Scientist: The target is a single-stranded DNA-binding protein from leotiomyceta, possibly just one domain of it: MTLVGRLGADPELTDTGKGQVIKYVVGTSYGPKENRQTSWFRVASFAPEGSPQRDLVMGLTKGTLVYLEGDATMRTYEDSDGKKQSSLSLVQTKVEVLKRPQPKEEEIAPEAANA

The starting binder is a nanobody: EVQLVESGGGLVQTGGSLRLSCTASGSISSFLLMGWYRQVPGTQYELVAGILRSGTTNYEDSVKGRFTISRDNAKNTLYLQMNSLKPEDTGMYYCAGLSFDDDDLSWGQGTQVTVSS

Co-folded model of the target and the binder:
Amino acid sequence: MTLVGRLGADPELTDTGKGQVIKYVVGTSYGPKENRQTSWFRVASFAPEGSPQRDLVMGLTKGTLVYLEGDATMRTYEDSDGKKQSSLSLVQTKVEVLKRPQPKEEEIAPEAANA
Amino acid sequence: EVQLVESGGGLVQTGGSLRLSCTASGSISSFLLMGWYRQVPGTQYELVAGILRSGTTNYEDSVKGRFTISRDNAKNTLYLQMNSLKPEDTGMYYCAGLSFDDDDLSWGQGTQVTVSS
């Protein structure tokens, strides 16, 4: 499965006791204005510590636009209303940065406004 | 904003071929990504084929070996050569691209491909 979309939040590193996994979400917005569809995908990366791939994934930030390839898995769960739901989860096989958002210092209020 | 206009869709029999074209209002050499998406009514959009600025291509598994994406920078045109067409290839095909100056993908209006059995 191949996606083009933006990160919904900074990636989170999780230690599973058998290894580490980096989890993030990617939102897609596909189609012309009149028929645009938005979908969210949960993504897991198992890139080993110290690898360049690990550094690339941990360097992703909220709003980064990526080209993502992953292996898809459907998960079934119950939502807060007790209804059975299905969600698509991806195991990352490839990620490339297409466009980064503005620098984080702009997200933390400019120093000019405080000076 | 870059405008994209698709052409080349139509009705074709199973096993036939079509070549889709997508002409951009601006230079396609500056696009970070271009691609062809398709939608069968009532389903989600699917990235059929993509080409990155580097020239690296990617294809959806069901079209590998049958479809070829290419671009001609001199003509500002993206192509999709579609061979050995099957009824499941029926859908509306959209050209999409991410220009360096844009924050989001630009989309064309779509061209219909119908494959009869």

Where do they meet?

Colleague: Mostly on the target's strands, where Thr2, Val4, Leu65, Tyr67 and Leu98 offer a largely nonpolar surface and Arg6 and Lys99 bring positive charge. The binder's CDR loops cover much of this, while its framework meets the target's stretch from Tyr30 to Ser39. Numbering runs sequentially along each chain, without an antibody scheme, and both chains have a Leu98. All structures and binding effects here are computed, not measured.

Scientist: Round 1 is L52T/L98F/D102G. What happens?

Colleague: Binder Leu52 rests on target Tyr67, binder Leu98 on target Leu65 and Leu98, and Asp102 has a backbone hydrogen bond with target Lys99. Predicted affinity falls, so the starting design remains the parent, the one that edits build on. The variant has no reliable pose, and the loss can't be assigned to one edit.

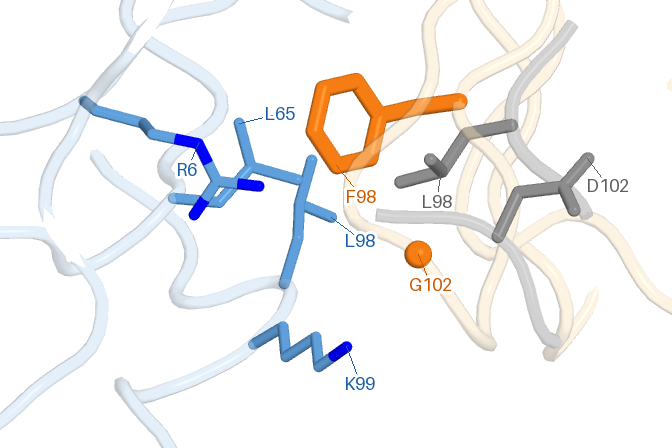
L98F and D102G near target Arg6, Leu65, Leu98 and Lys99, with old side chains gray, new ones orange and target residues blue. Throughout, dashed lines are the polar contacts of just the one model drawn; the text goes by what most predictions agree on, which may be fewer bonds.

Scientist: What about D103Y/D104L, in CDR3?

Colleague: Binder Asp103 forms a salt bridge with target Lys99 and a backbone hydrogen bond with target Arg6, which also pairs with binder Asp104. The edits are predicted to weaken binding. The new contacts are uncertain, but neutral side chains can't form those salt bridges, a plausible cost.

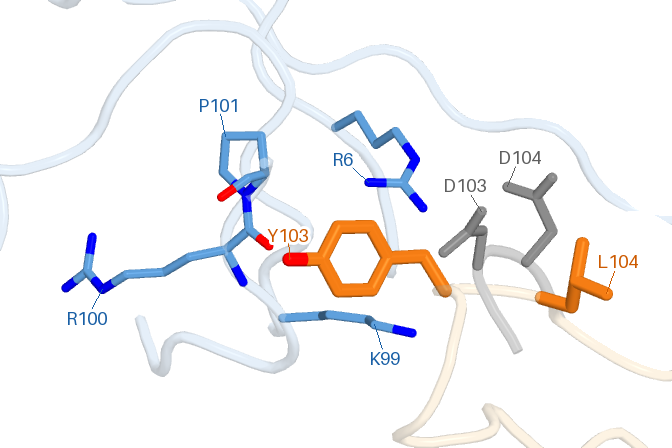
D103Y/D104L overlaid on the parent's pose, near target Arg6 and Lys99.

Scientist: And L98R/D101Y/D102L, in the same loop?

Colleague: Binder Leu98 lies against target Leu65 and Leu98, while Asp101 grazes target Lys99 and Asp102 has its backbone bond there. This combination is expected to reduce affinity. No dependable pose emerges, though placing a charge against leucines may be part of the trouble.

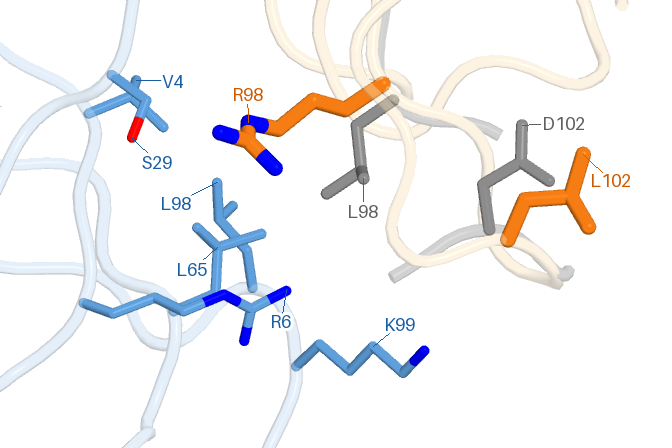
L98R and D102L, with target Val4, Arg6, Leu65, Leu98 and Lys99.

Scientist: Round 4 is L98N alone, at the binder residue touching those target leucines. How does it fare?

Colleague: It is less likely to bind, by the model, and its placement is unclear. Asparagine is close to leucine in size but polar, which suggests this spot needs nonpolar contact.

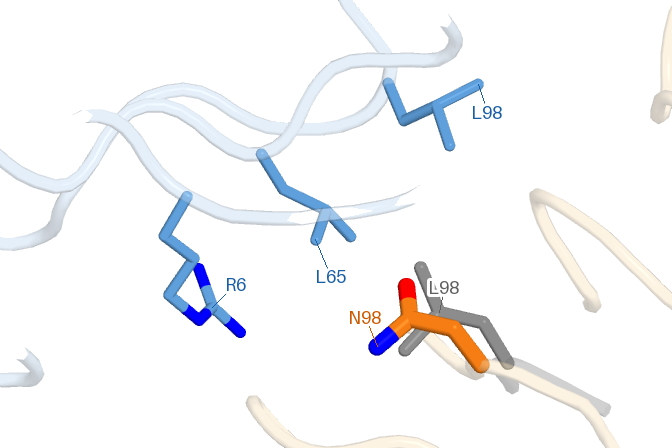
L98N beside target Arg6, Leu65 and Leu98.

Scientist: What does the same swap do in CDR1, as L33N?

Colleague: Binder Leu33 sits against target Val4 and Tyr67. Predicted affinity drops. There is no trustworthy pose to inspect, but an amide probably gains too little on that surface to repay shedding its water.

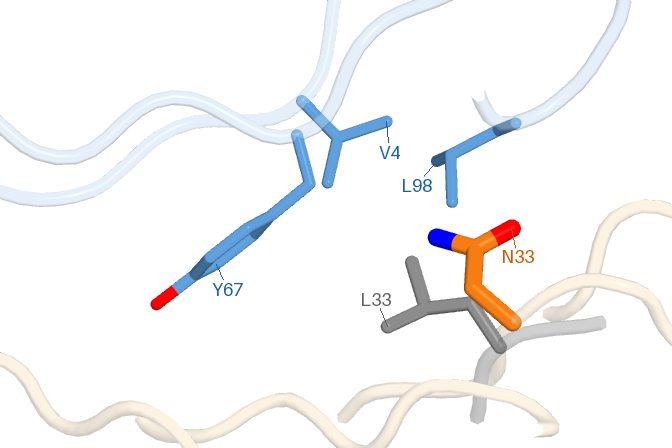
L33N with target Val4, Tyr67 and Leu98.

Scientist: Next is L52I/D104A. What comes of it?

Colleague: Binder Leu52, in CDR2, touches target Tyr67, and Asp104 pairs with target Arg6. The edits are expected to reduce affinity, and the pose is unresolved. Alanine removes the charge and isoleucine moves a branch nearer the backbone, so either could matter.

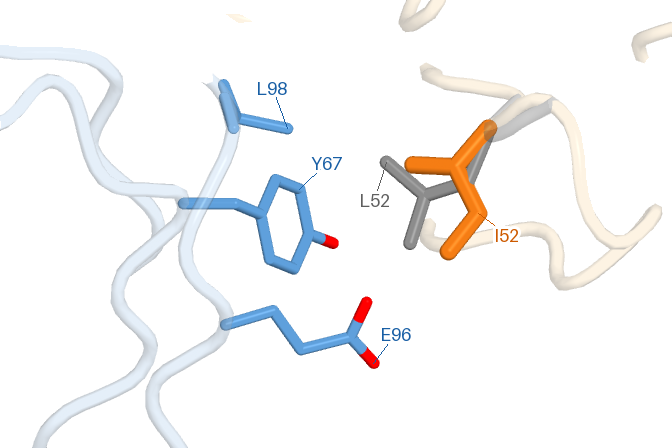
L52I overlaid on the parent's pose, near target Tyr67, Glu96 and Leu98.

Scientist: And D104G by itself, at that partner of target Arg6?

Colleague: It is predicted to weaken binding, with no clear pose. Losing the salt bridge is the simplest reading, and fits the variants carrying leucine or alanine here. Glycine may also loosen the loop.

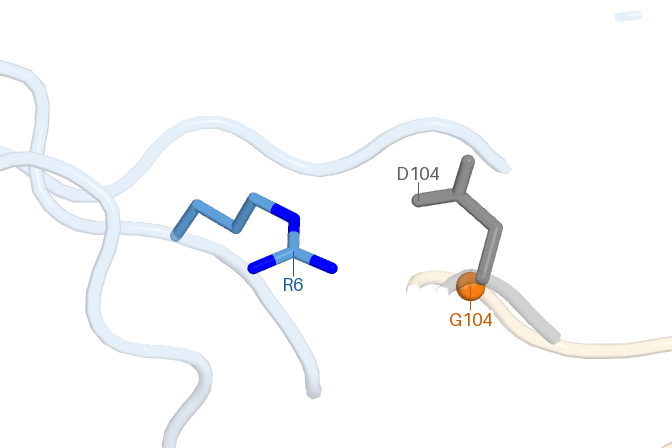
D104G overlaid on the parent's pose, beside target Arg6.

Scientist: Round 8 changes another aspartate, with D101L. What follows?

Colleague: Binder Asp101 only brushes target Lys99. Predicted affinity is essentially unchanged, and the parent stays. Leucine makes the same glancing contact, so this position's charge seems dispensable, unlike that at 104.

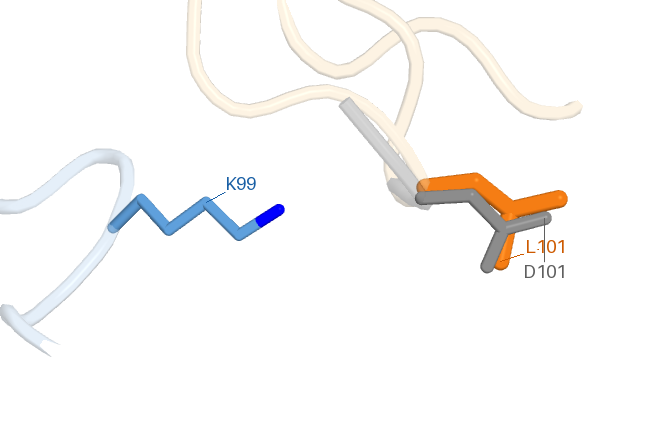
D101L beside target Lys99.

Scientist: How about L52F/S99F?

Colleague: Binder Leu52 leans on target Tyr67, while Ser99, in CDR3, has no consistent target contact. Predicted affinity rises, and this becomes the parent. Phe52 stays on Tyr67, and Phe99 finds no lasting partner. Binder Leu33 loses its packing on target Val4 and Tyr67, and binder Tyr45 its backbone bond with target Gln37. An aromatic ring may suit the tyrosine, but the contacts don't clearly explain the gain or separate the edits.

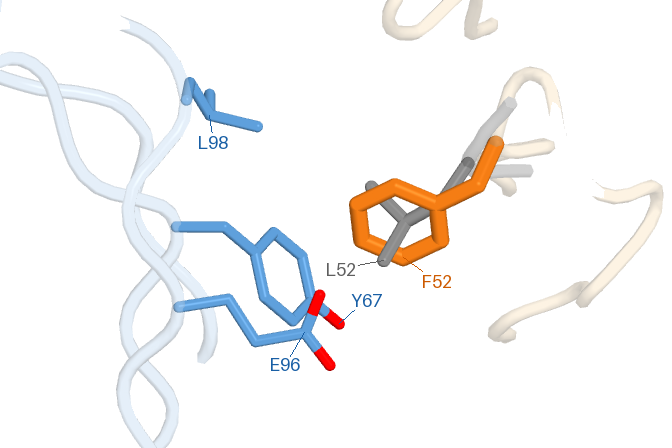
L52F with target Tyr67, Glu96 and Leu98.

Scientist: On that parent, what does L32I/D102E/L105I do?

Colleague: Binder Leu32, in CDR1, skims target Leu98. In CDR3, Asp102 has its backbone bond with target Lys99, and Leu105 contacts target Val4 and Tyr30. Predicted affinity holds about level, so the edits aren't kept. Ile32 reaches Lys99, Glu102 retains the backbone bond, and Ile105 keeps Val4 but not Tyr30. These conservative swaps may simply trade small contacts.

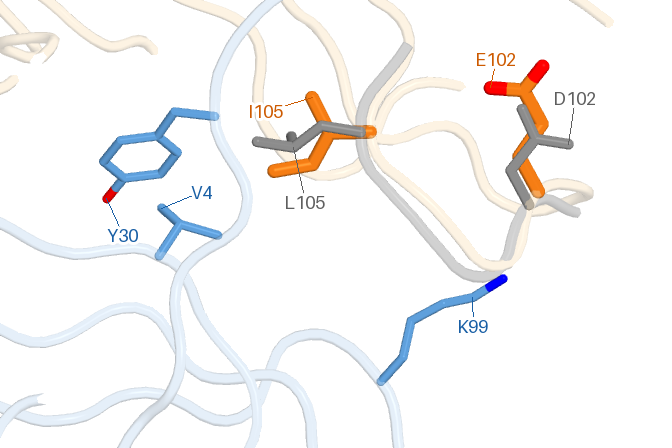
L105I and D102E near target Val4, Tyr30 and Lys99.

Scientist: Round 11 is N58G/Y59P/D101N. What happens there?

Colleague: In CDR2, binder Asn58 hydrogen-bonds to target Tyr67 and Glu69 and lies against that tyrosine, while Tyr59 has no stable contact. Asp101 grazes target Lys99. The set is predicted to strengthen binding greatly and becomes the parent.

Gly58 hardly meets Tyr67 and Glu69, Pro59 settles on target Thr2, and Asn101 still only grazes Lys99. Packing also appears between binder Leu33 and target Tyr67, binder Leu47 and target Leu3, and binder Phe52 and target Leu98. Removing the side chain at 58 may let the surrounding surface seat more closely, though this round can't apportion credit.

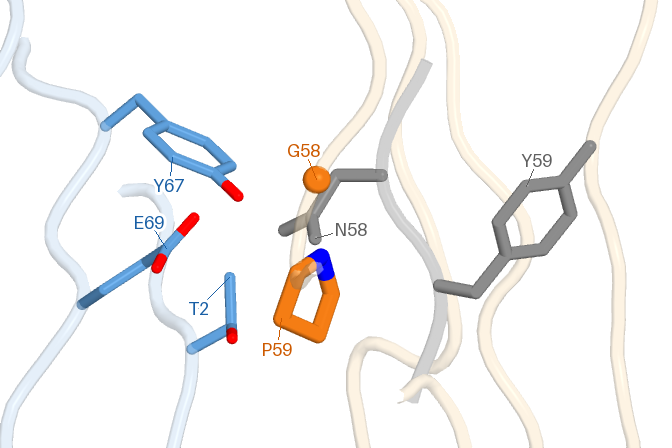
N58G and Y59P with target Thr2, Tyr67 and Glu69.

Scientist: What about L33I?

Colleague: Binder Leu33 now touches target Tyr67 and Leu98. The edit is expected to enhance affinity and is carried forward. Ile33 has the same partners, so the contacts alone don't explain it. Its branching may fit better while preserving the nonpolar character that asparagine lacks.

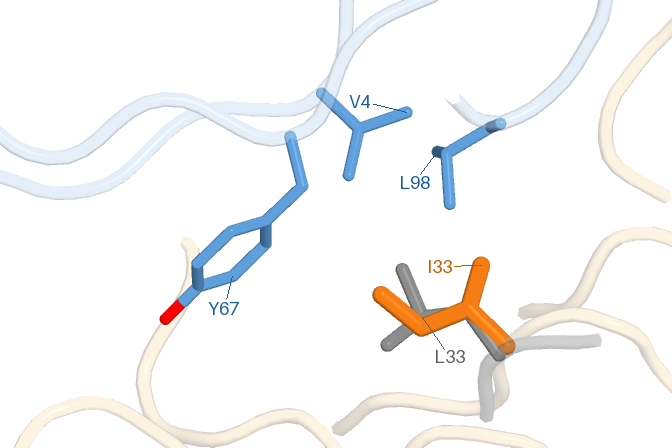
L33I beside target Val4, Tyr67 and Leu98.

Scientist: And L32N/G58E?

Colleague: Both old residues make only light contact, binder Leu32 with target Leu98 and Gly58 with target Tyr67 and Glu69. Predicted affinity falls sharply, with no reliable pose. Glutamate could crowd the site and repel Glu69, although L32N may contribute.

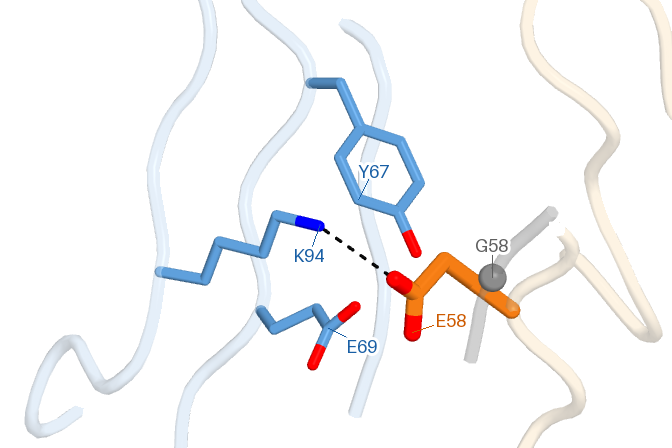
G58E near target Tyr67, Glu69 and Lys94.

Scientist: Round 14 is G58N alone, restoring the original residue where glycine skims target Tyr67 and Glu69. What is the result?

Colleague: It is far less likely to bind, by the model. Asn58 regains its hydrogen bonds to both, and binder Glu60 bonds to target Thr2. However, binder Leu47, Phe52 and Pro59 lose their packing on target Leu3, Leu98 and Thr2, respectively. This isolates glycine's value in the present parent, where the close fit it apparently permits seems to outweigh those hydrogen bonds.

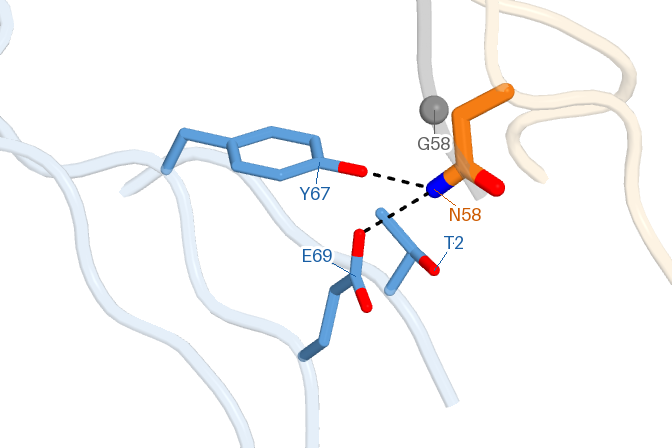
G58N with target Thr2, Tyr67 and Glu69.

Scientist: How does I33W/L98G/F100W fare?

Colleague: Binder Ile33 rests on target Tyr67 and Leu98, binder Leu98 on target Leu65, and Phe100, in CDR3, just reaches target Lys99. The edits are expected to reduce affinity greatly, and the pose is uncertain. Tryptophan may overfill position 33 while glycine strips away the packing at 98, but no edit is isolated.

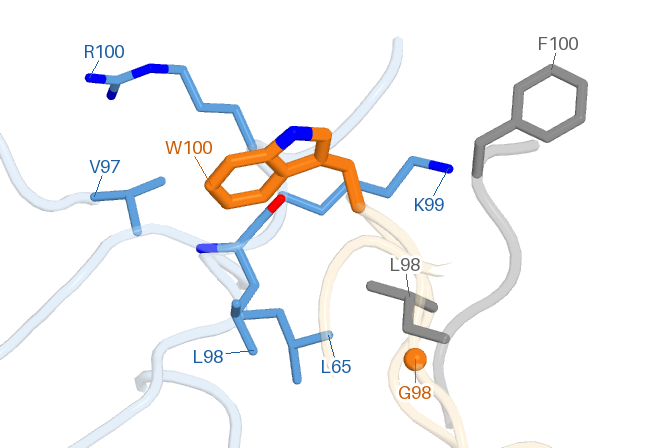
F100W and L98G overlaid on the parent's pose, near target Leu65, Leu98 and Lys99.

Scientist: What of G58N/L98F/D103E?

Colleague: Binder Gly58 brushes target Tyr67 and Glu69, binder Leu98 touches target Leu65, and Asp103 engages target Arg6 and Lys99. Predicted affinity falls steeply.

The pose shifts. Asn58 bonds to Tyr67 and Glu69, Phe98 adds target Val4, and Glu103 adds a salt bridge to Arg6. Other contacts appear too, including binder Glu1 with target Lys33, but framework Gln39 and Tyr45 lose their hydrogen bonds to target Asn35. G58N is costly alone, so the other edits are hard to judge.

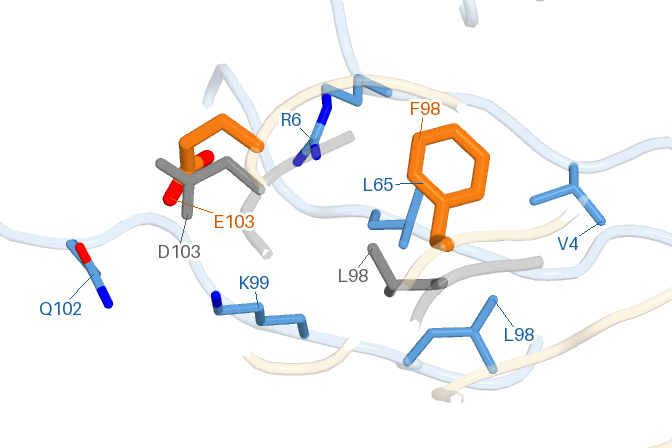
D103E and L98F with target Val4, Arg6, Leu65 and Lys99.

Scientist: Round 17 is F52V/G58F/D104E. What does the model say?

Colleague: Binder Phe52 spans target Tyr67, Glu96 and Leu98, Gly58 skims target Tyr67 and Glu69, and Asp104 pairs with target Arg6. The set is predicted to weaken binding severely. Without a dependable pose, I can only infer that valine covers less surface and that a ring at 58 obstructs close approach.

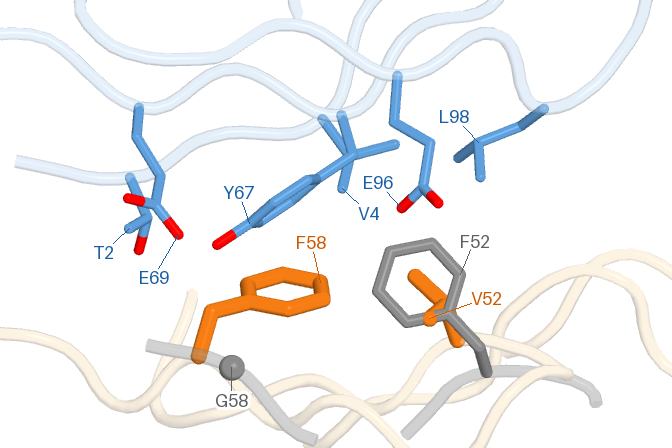
F52V and G58F near target Thr2, Tyr67, Glu69, Glu96 and Leu98.

Scientist: And L98F/D104E/L105P, all in CDR3?

Colleague: Binder Leu98 meets target Leu65, Asp104 target Arg6, and Leu105 target Val4. Predicted affinity falls. Phe98 covers Val4 and Leu65, Glu104 pairs with target Arg36 instead of Arg6, and Pro105 lies against Arg36 with a backbone hydrogen bond. Binder Leu32 and Ile33 gain packing, but Gln39 loses its bond to target Asn35, Tyr45 its bond to that residue's backbone, and Asp102 its bond with target Lys99. The new contacts apparently don't repay those displaced.

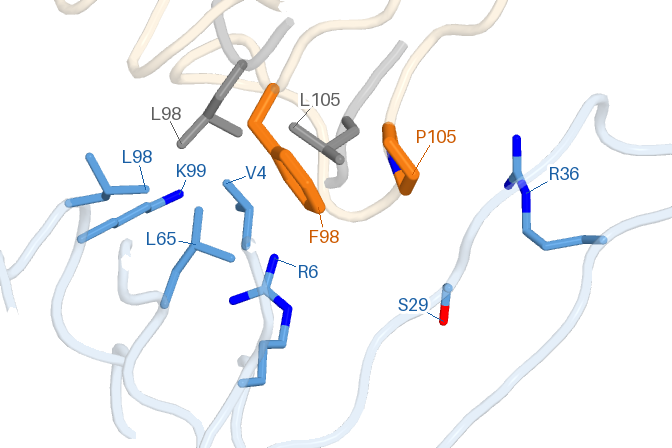
L98F and L105P with target Val4, Arg6, Arg36 and Leu65.

Scientist: What happens with G58Y/F100K/N101V?

Colleague: Binder Gly58 lightly touches target Tyr67 and Glu69, and Phe100 and Asn101 graze target Lys99. The variant is much less likely to bind, by the model, and can't be placed reliably. Crowding at 58 would fit the other replacements of this glycine, and Lys100 might also repel Lys99.

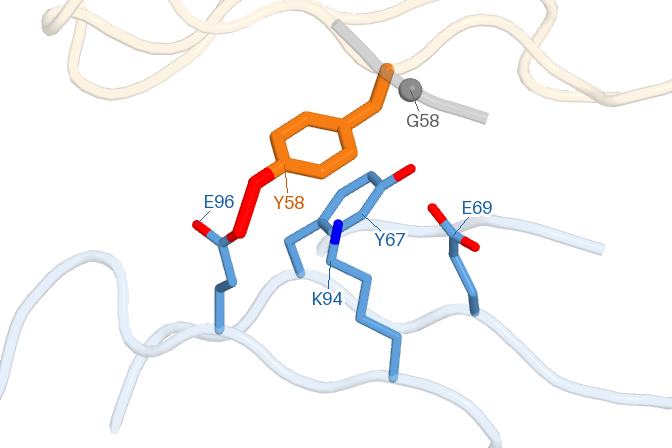
G58Y near target Tyr67, Glu69, Lys94 and Glu96.

Scientist: Which design comes out best overall?

Colleague: The parent from round 12, carrying L33I/L52F/N58G/Y59P/S99F/D101N. Its predicted affinity is far above the starting design's, and its interface is modelled with confidence. Its sequence is: EVQLVESGGGLVQTGGSLRLSCTASGSISSFLIMGWYRQVPGTQYELVAGIFRSGTTGPEDSVKGRFTISRDNAKNTLYLQMNSLKPEDTGMYYCAGLFFNDDDLSWGQGTQVTVSS

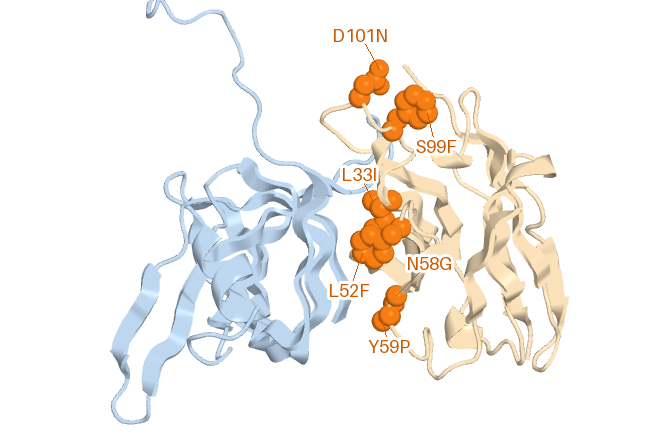
The final complex, with the target pale blue, the binder pale orange and side chains that differ from the start as orange spheres.

Scientist: So what does this target want from a binder?

Colleague: The predictions favor close nonpolar packing on its strands. That means binder Ile33 and aromatic Phe52 over target Tyr67 and Leu98, Leu47 and Pro59 at target Thr2, and binder Leu98 and Leu105 on target Leu65 and Val4. Glycine at 58 appears to allow that fit. Single edits support binder Ile33, Gly58 and Leu98, whereas Phe52 and Pro59 arrive only alongside other changes.

They also favor acidic binder residues at 103 and 104, facing target Lys99 and Arg6, while 101 seems tolerant. The framework contributes too, though no round edits it: aromatic Tyr37, Tyr45, Tyr94 and Trp107 cover target Tyr30 to Pro32, and Gln39 and Tyr45 hydrogen-bond to target Asn35.

By the model, the things to avoid are adding a side chain at binder position 58, putting polar residues at 33 or 98, removing the charge at 104, and gaining new polar contacts at the expense of the surrounding fit.